User: How does this starting minibinder sit on its target, a histidine phosphatase family protein from a Tissierellia bacterium?

Target: MKVSFLRHAQTQANRDGILQGRTDTPISDIGVEQANEAAKKWKDISVDCVYCSPLLRARQTAEIVLKGRDVPVIFDDRLSERYFGEFQMRSVEDLLAAGFEWERSYSEYDYSLFGIESLGSVRDRVNSFLEDLKKEPFNHVLIISHGAVAMLFRLYFLGGKLLWDEQKIDNCHWVEYWLER

Starting binder: MTIEELETELREILELLEENLRGDSFEEFAKEFEELFDELKEKGADPDVVKRLKNIYIQYWAVHESIQ

Folding the sequences together gives this model.
Amino acid sequence: MKVSFLRHAQTQANRDGILQGRTDTPISDIGVEQANEAAKKWKDISVDCVYCSPLLRARQTAEIVLKGRDVPVIFDDRLSERYFGEFQMRSVEDLLAAGFEWERSYSEYDYSLFGIESLGSVRDRVNSFLEDLKKEPFNHVLIISHGAVAMLFRLYFLGGKLLWDEQKIDNCHWVEYWLER
Amino acid sequence: MTIEELETELREILELLEENLRGDSFEEFAKEFEELFDELKEKGADPDVVKRLKNIYIQYWAVHESIQ
């Protein structure tokens, strides 16, 4: 099964280094332009089903990219962005200034301080989603989701390598994977 | 480089990644990290050290991508 992963269109908070998490922020005017450009490229690409994060910025992206298409769209909470607890809508600089001890909290792939969802939790829900997706009869699916989820998809498919020269997942860009059944 | 020298250098690069979580240089330091990290693994470093360095690196990537 071909799995295309598209990161949602830009929000204003993306430009400001803000940890949005599960806060329902809308796409920006630049984000709308990005989604329209992606729509032109996706117009003639065959897709059997779309799985979308329920967050507003992902829903708005899907609406623009898929405008006028008769394709099933399934909203799945497992595709939601990482929850950032007390740091939602705060800067990454605020997170660093809180004195978080990265070394001690990361040894078990755990990031539960300040009510922040652990990366283990994000990994587990991504793995659960992909195991369920293997059971579907689809040839090509489009996933519309977020940055932390994109990273865990990358870890799943690429054997733990995070850096490459060829592609980065920017807002409204996508990467293609092959999901073995 | 020795395993001890690689570990020291990799920890210094992790500090640079933390300082540059929203910066354009993050990916340049990440490239350097992965090159030295591959060498550390090839030399047969302690699996617990390898896992710990990787987990910290993954955490920084998760934050970097979450603000993009």

Model: Binder helix 3 supplies most of the interface, lying against target W102, L119 and M151 and leading to a tail near target R7. Helix 1 and the following loop cover target V92 and L96, while helix 2 reaches target L163 and K168. All structures and binding effects here are computed, not measured.

User: What does A62->Y + S66->K do?

Model: In helix 3, A62 rests against target L119 and M151, and S66 against target F84. The variant comes out far behind in the prediction, with no reliable placement on the target. Probably at least one larger side chain cannot fit.

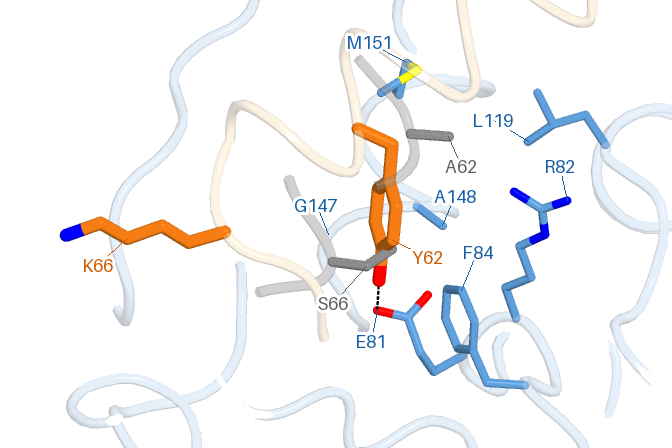
A62->Y + S66->K near target F84, L119 and M151, with old side chains gray, new ones orange and target residues blue. Throughout, dashed lines are the polar contacts of just the one model drawn; the discussion ignores those that don't recur across predictions.

User: What about R22->K + R52->I?

Model: Loop residue R22 touches target V92, hydrogen-bonds to the target D16 backbone and forms a salt bridge with target E93. R52, in helix 3, pairs with target E103. The prediction is essentially unchanged. K22 keeps the V92 and E93 contacts, while I52 only grazes E103, so the lost hydrogen bond and salt bridge seem dispensable.

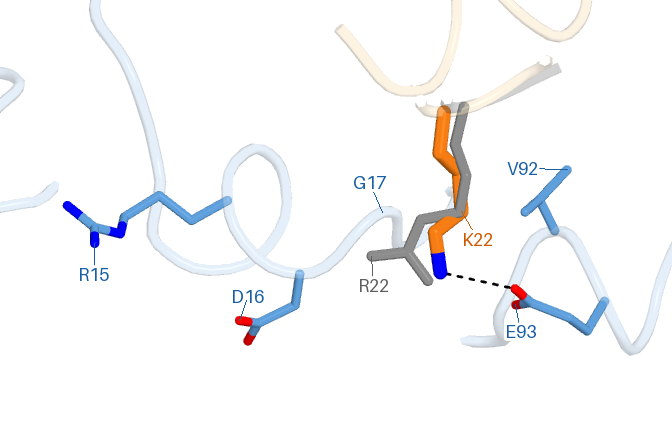
R22->K beside target D16, V92 and E93.

User: And E18->H + D38->F?

Model: E18, in helix 1, touches target L96 and hydrogen-bonds to target W102; D38, in helix 2, has no stable partner. The pair is predicted to be tolerated, without gain. H18 keeps the L96 contact but not the hydrogen bond, suggesting that bond matters little, and F38 finds no partner either.

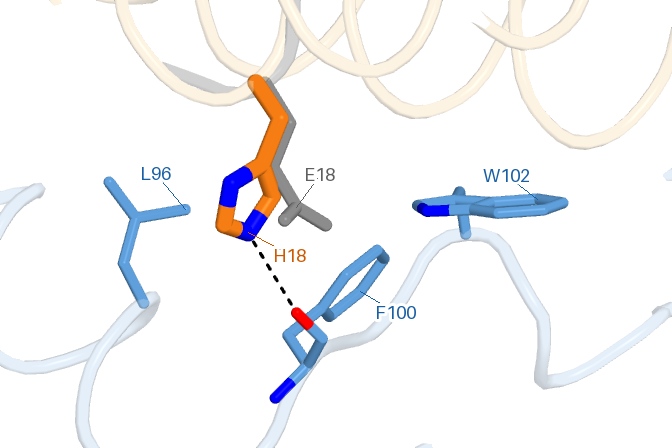
E18->H near target L96 and W102.

User: How does K54->W + Q68->R fare?

Model: K54, in helix 3, brushes target G160, and terminal Q68 makes backbone hydrogen bonds with target R7 and N14. The modelled interface improves, making this the parent sequence. W54 lies against target G160 and K161. R68 keeps the R7 bond and adds a salt bridge to target D170 and a hydrogen bond to the target I169 backbone. These plausibly outweigh repulsion from nearby target R7 and K168, though either substitution could be responsible.

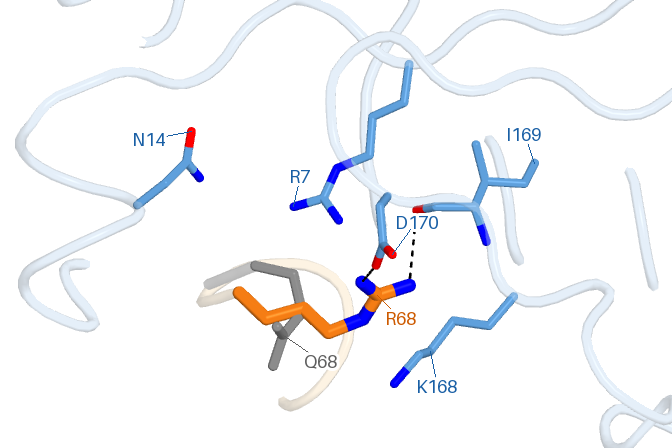
Q68->R among target R7, K168, I169 and D170.

User: What happens with R11->K + R52->Y?

Model: In the new parent, neither R11 in helix 1 nor R52 holds a lasting target contact. The predicted effect is neutral. Neither replacement engages the target, which probably explains the indifference.

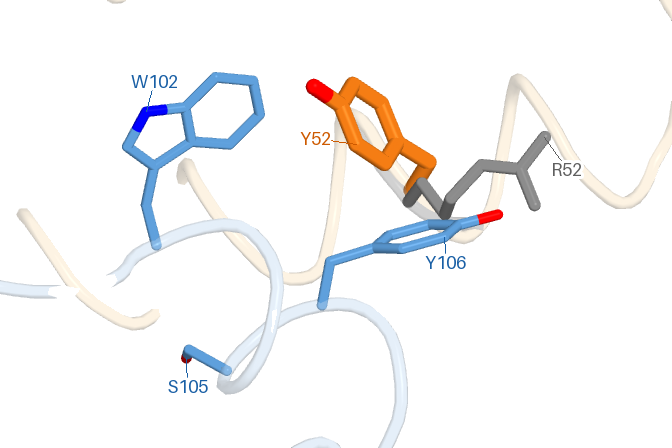
R52->Y with target W102, S105 and Y106.

User: Take R22->Y + V63->W.

Model: R22 touches target D16, G17, V92 and E93, while V63, in helix 3, skims target R82, V92 and L95. This variant comes out behind in the prediction. Y22 loses the arginine's contacts. W63 reaches target L19, F84, L95, W102 and I116, but binder E18 and L21 slip off target L96. The bulky ring may displace its neighbours, or the lost salt bridge may be the cost.

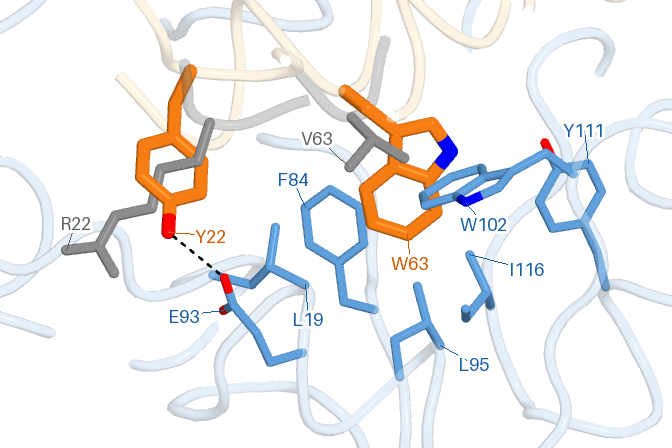
V63->W + R22->Y near target F84, E93, L95 and W102.

User: What about A30->G + I67->M?

Model: A30, in helix 2, has no regular partner; I67, ending helix 3, nestles against target G17, L19 and V92. The modelled interface holds level. G30 lightly touches target L163, and M67 keeps G17 and V92 but loses L19. Another sizeable nonpolar side chain apparently suffices.

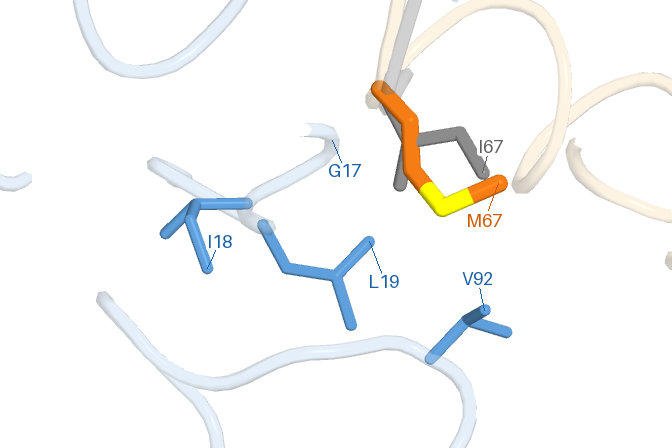
I67->M beside target G17, L19 and V92.

User: And L21->S + I67->T?

Model: Loop residue L21 covers target V92 and L96, adjoining the patch under I67. The predicted effect is negative. S21 only grazes V92, although T67 keeps the isoleucine's partners, and binder R22 loses its bond to target D16. Smaller polar side chains probably bury this hydrophobic surface less well.

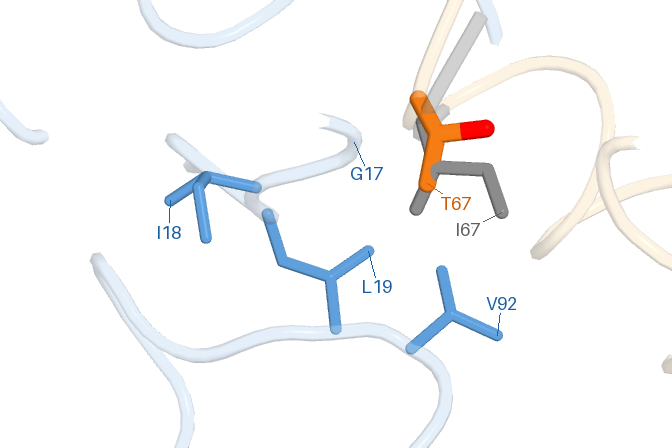
I67->T beside target G17, L19 and V92.

User: What does E34->K + A62->N do?

Model: E34, in helix 2, touches target L163 and hydrogen-bonds to its backbone; A62 faces target L119 and M151. The combination is predicted to be severely damaging, and no dependable binding arrangement emerges. Asparagine, like tyrosine, may be too large for position 62, but the charge reversal could also contribute.

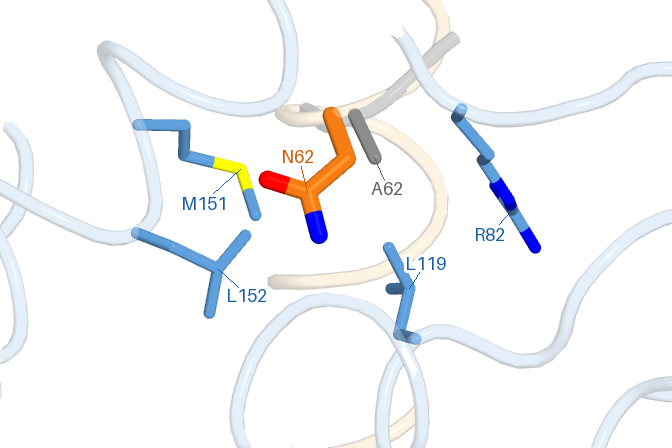
A62->N near target L119 and M151, with the variant laid onto the parent's pose.

User: How about Y60->F + V63->S?

Model: Both sit in helix 3, where Y60 has no persistent contact in the parent and V63 skims target R82, V92 and L95. The variant falls far behind in the prediction, without a trustworthy pose. Such sparse contacts do not explain this. Serine might weaken the helix or remove useful nonpolar bulk.

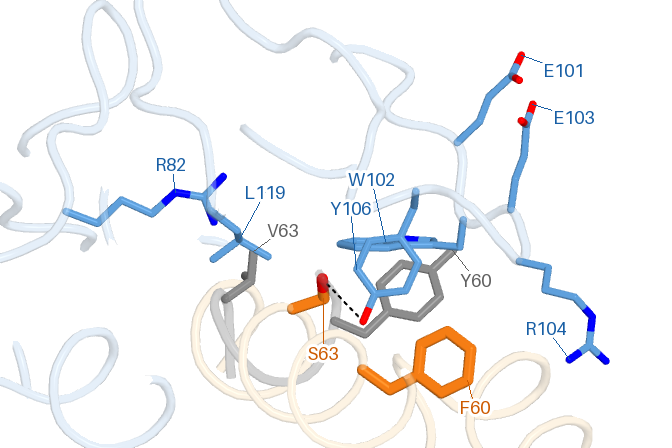
V63->S + Y60->F near target R82, W102 and Y106.

User: And N55->Y + S66->R?

Model: N55, in helix 3, brushes target Y106, and S66 sits against target F84. The predicted effect is strongly negative, leaving the binder's placement uncertain. As with lysine, a long cationic side chain at 66 may be crowded or repelled by target R82, though neither appears alone.

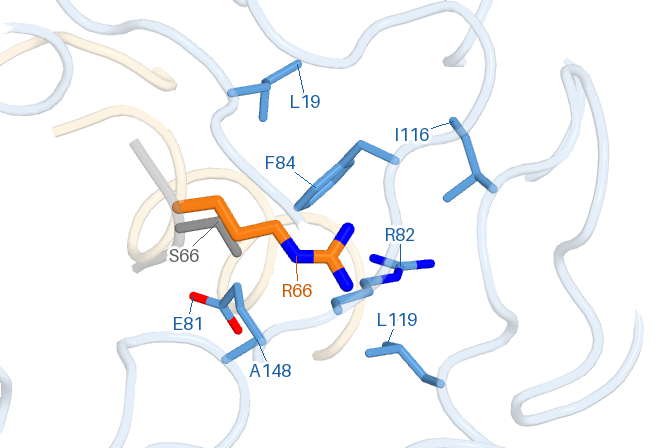
S66->R near target E81, R82 and F84, with the variant laid onto the parent's pose.

User: What happens with E18->G + E65->F?

Model: E18 leans on target L96. E65, in helix 3, touches target G147 and makes a backbone hydrogen bond with target R7. The modelled interface deteriorates. F65 keeps both and adds target M151, but G18 nearly loses L96, and binder R68 lets go of target K168 and I169. Glycine may loosen helix 1, or phenylalanine may shift the tail.

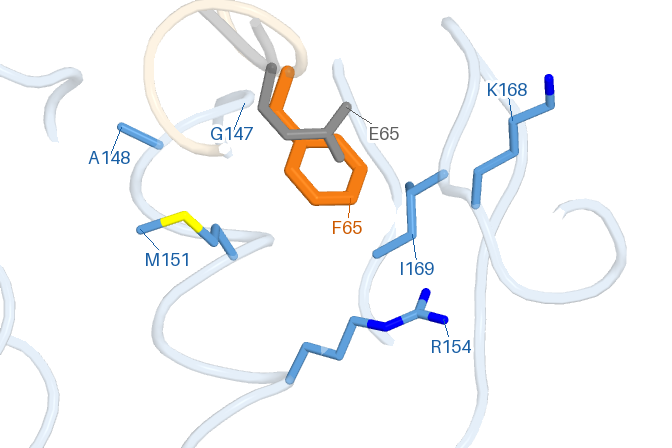
E65->F near target G147, M151 and K168.

User: What about E18->Y + I67->H?

Model: E18 contacts target L96, and I67 target G17, L19 and V92. The pair is predicted to be heavily damaging. Y18 keeps L96 and adds a hydrogen bond to its backbone, while H67 loses L19. Methionine loses L19 too without predicted harm, so that loss alone is no explanation. Histidine's rigid, polar ring may suit the patch poorly, although tyrosine is not cleared.

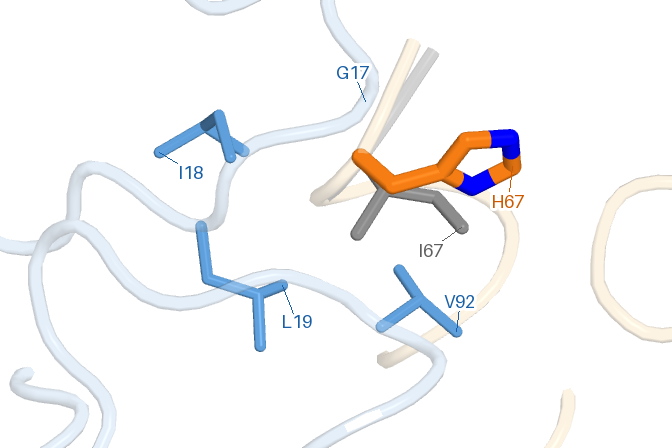
I67->H beside target G17, L19 and V92.

User: How does I67->S + R68->G fare?

Model: I67 covers that same patch, and R68 engages target R7, K168, I169 and D170. The prediction puts this variant far behind. S67 only skims its surroundings, and G68 merely brushes target R7 and N14. Losing hydrophobic packing and the salt bridge together likely unmoors the binder's end.

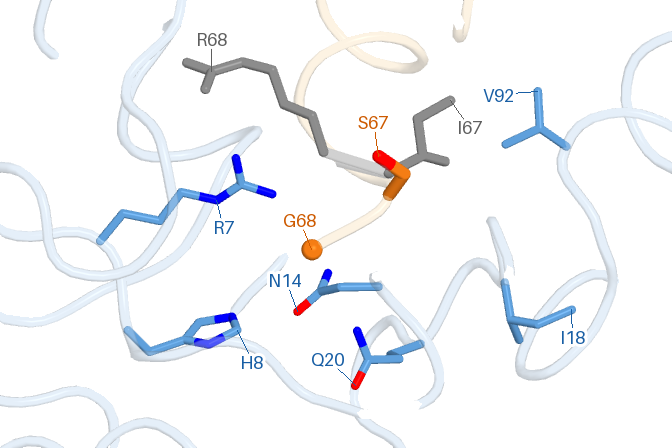
R68->G + I67->S near target R7, N14 and V92, with the parent laid onto the variant's pose.

User: And I58->L + W61->F?

Model: In helix 3, I58 touches target L119, and W61 touches target M151 and L162. This variant comes out ahead in the prediction and becomes the parent sequence. L58 now meets target Y106 and L155, F61 keeps the tryptophan's partners, and binder R52 regains its salt bridge with target E103. The reshaped nonpolar pair may seat the helix better, but their contributions cannot be separated.

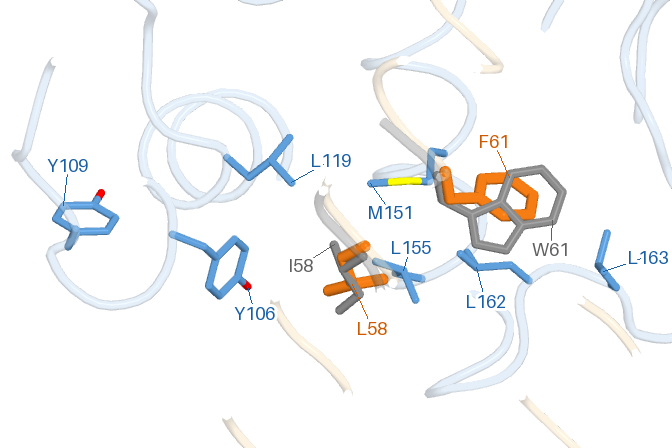
I58->L + W61->F among target Y106, L155, M151 and L162.

User: Which design is best overall?

Model: The one carrying K54->W + I58->L + W61->F + Q68->R, which is far ahead of the start in the prediction and has a confidently modelled interface.

Final binder: MTIEELETELREILELLEENLRGDSFEEFAKEFEELFDELKEKGADPDVVKRLWNIYLQYFAVHESIR

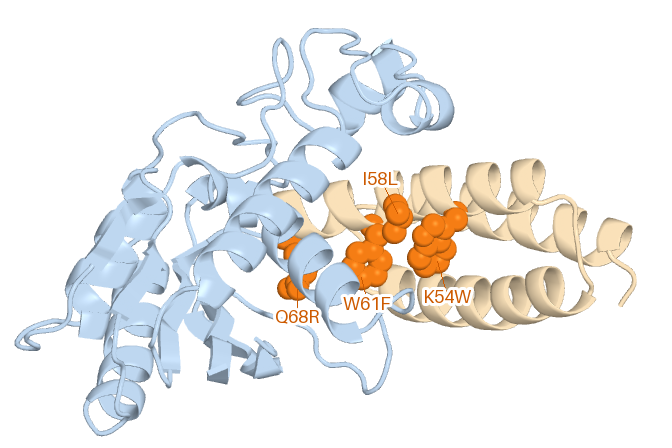
The final complex, with the target pale blue, the binder pale orange and side chains differing from the start as orange spheres.

User: What does this target want from a binder?

Model: The predictions favor a helix 3 with nonpolar L58 and F61 against target Y106, L155, M151 and L162, W54 over target G160, and small residues at 62 and 66. Binder Q59, never varied, hydrogen-bonds to target R82. They also favor valine at 63, isoleucine or methionine at 67 and leucine at 21 around target V92, a positive residue at 22 for target E93, and arginine at 68 for target D170. Binder positions 11, 30, 38 and 52 appear permissive.

They argue against larger residues at 62 or 66, polar ones at 21 or 67, serine or tryptophan at 63, and disturbing the tail's contacts. Because substitutions come in pairs, each single-position preference remains an inference.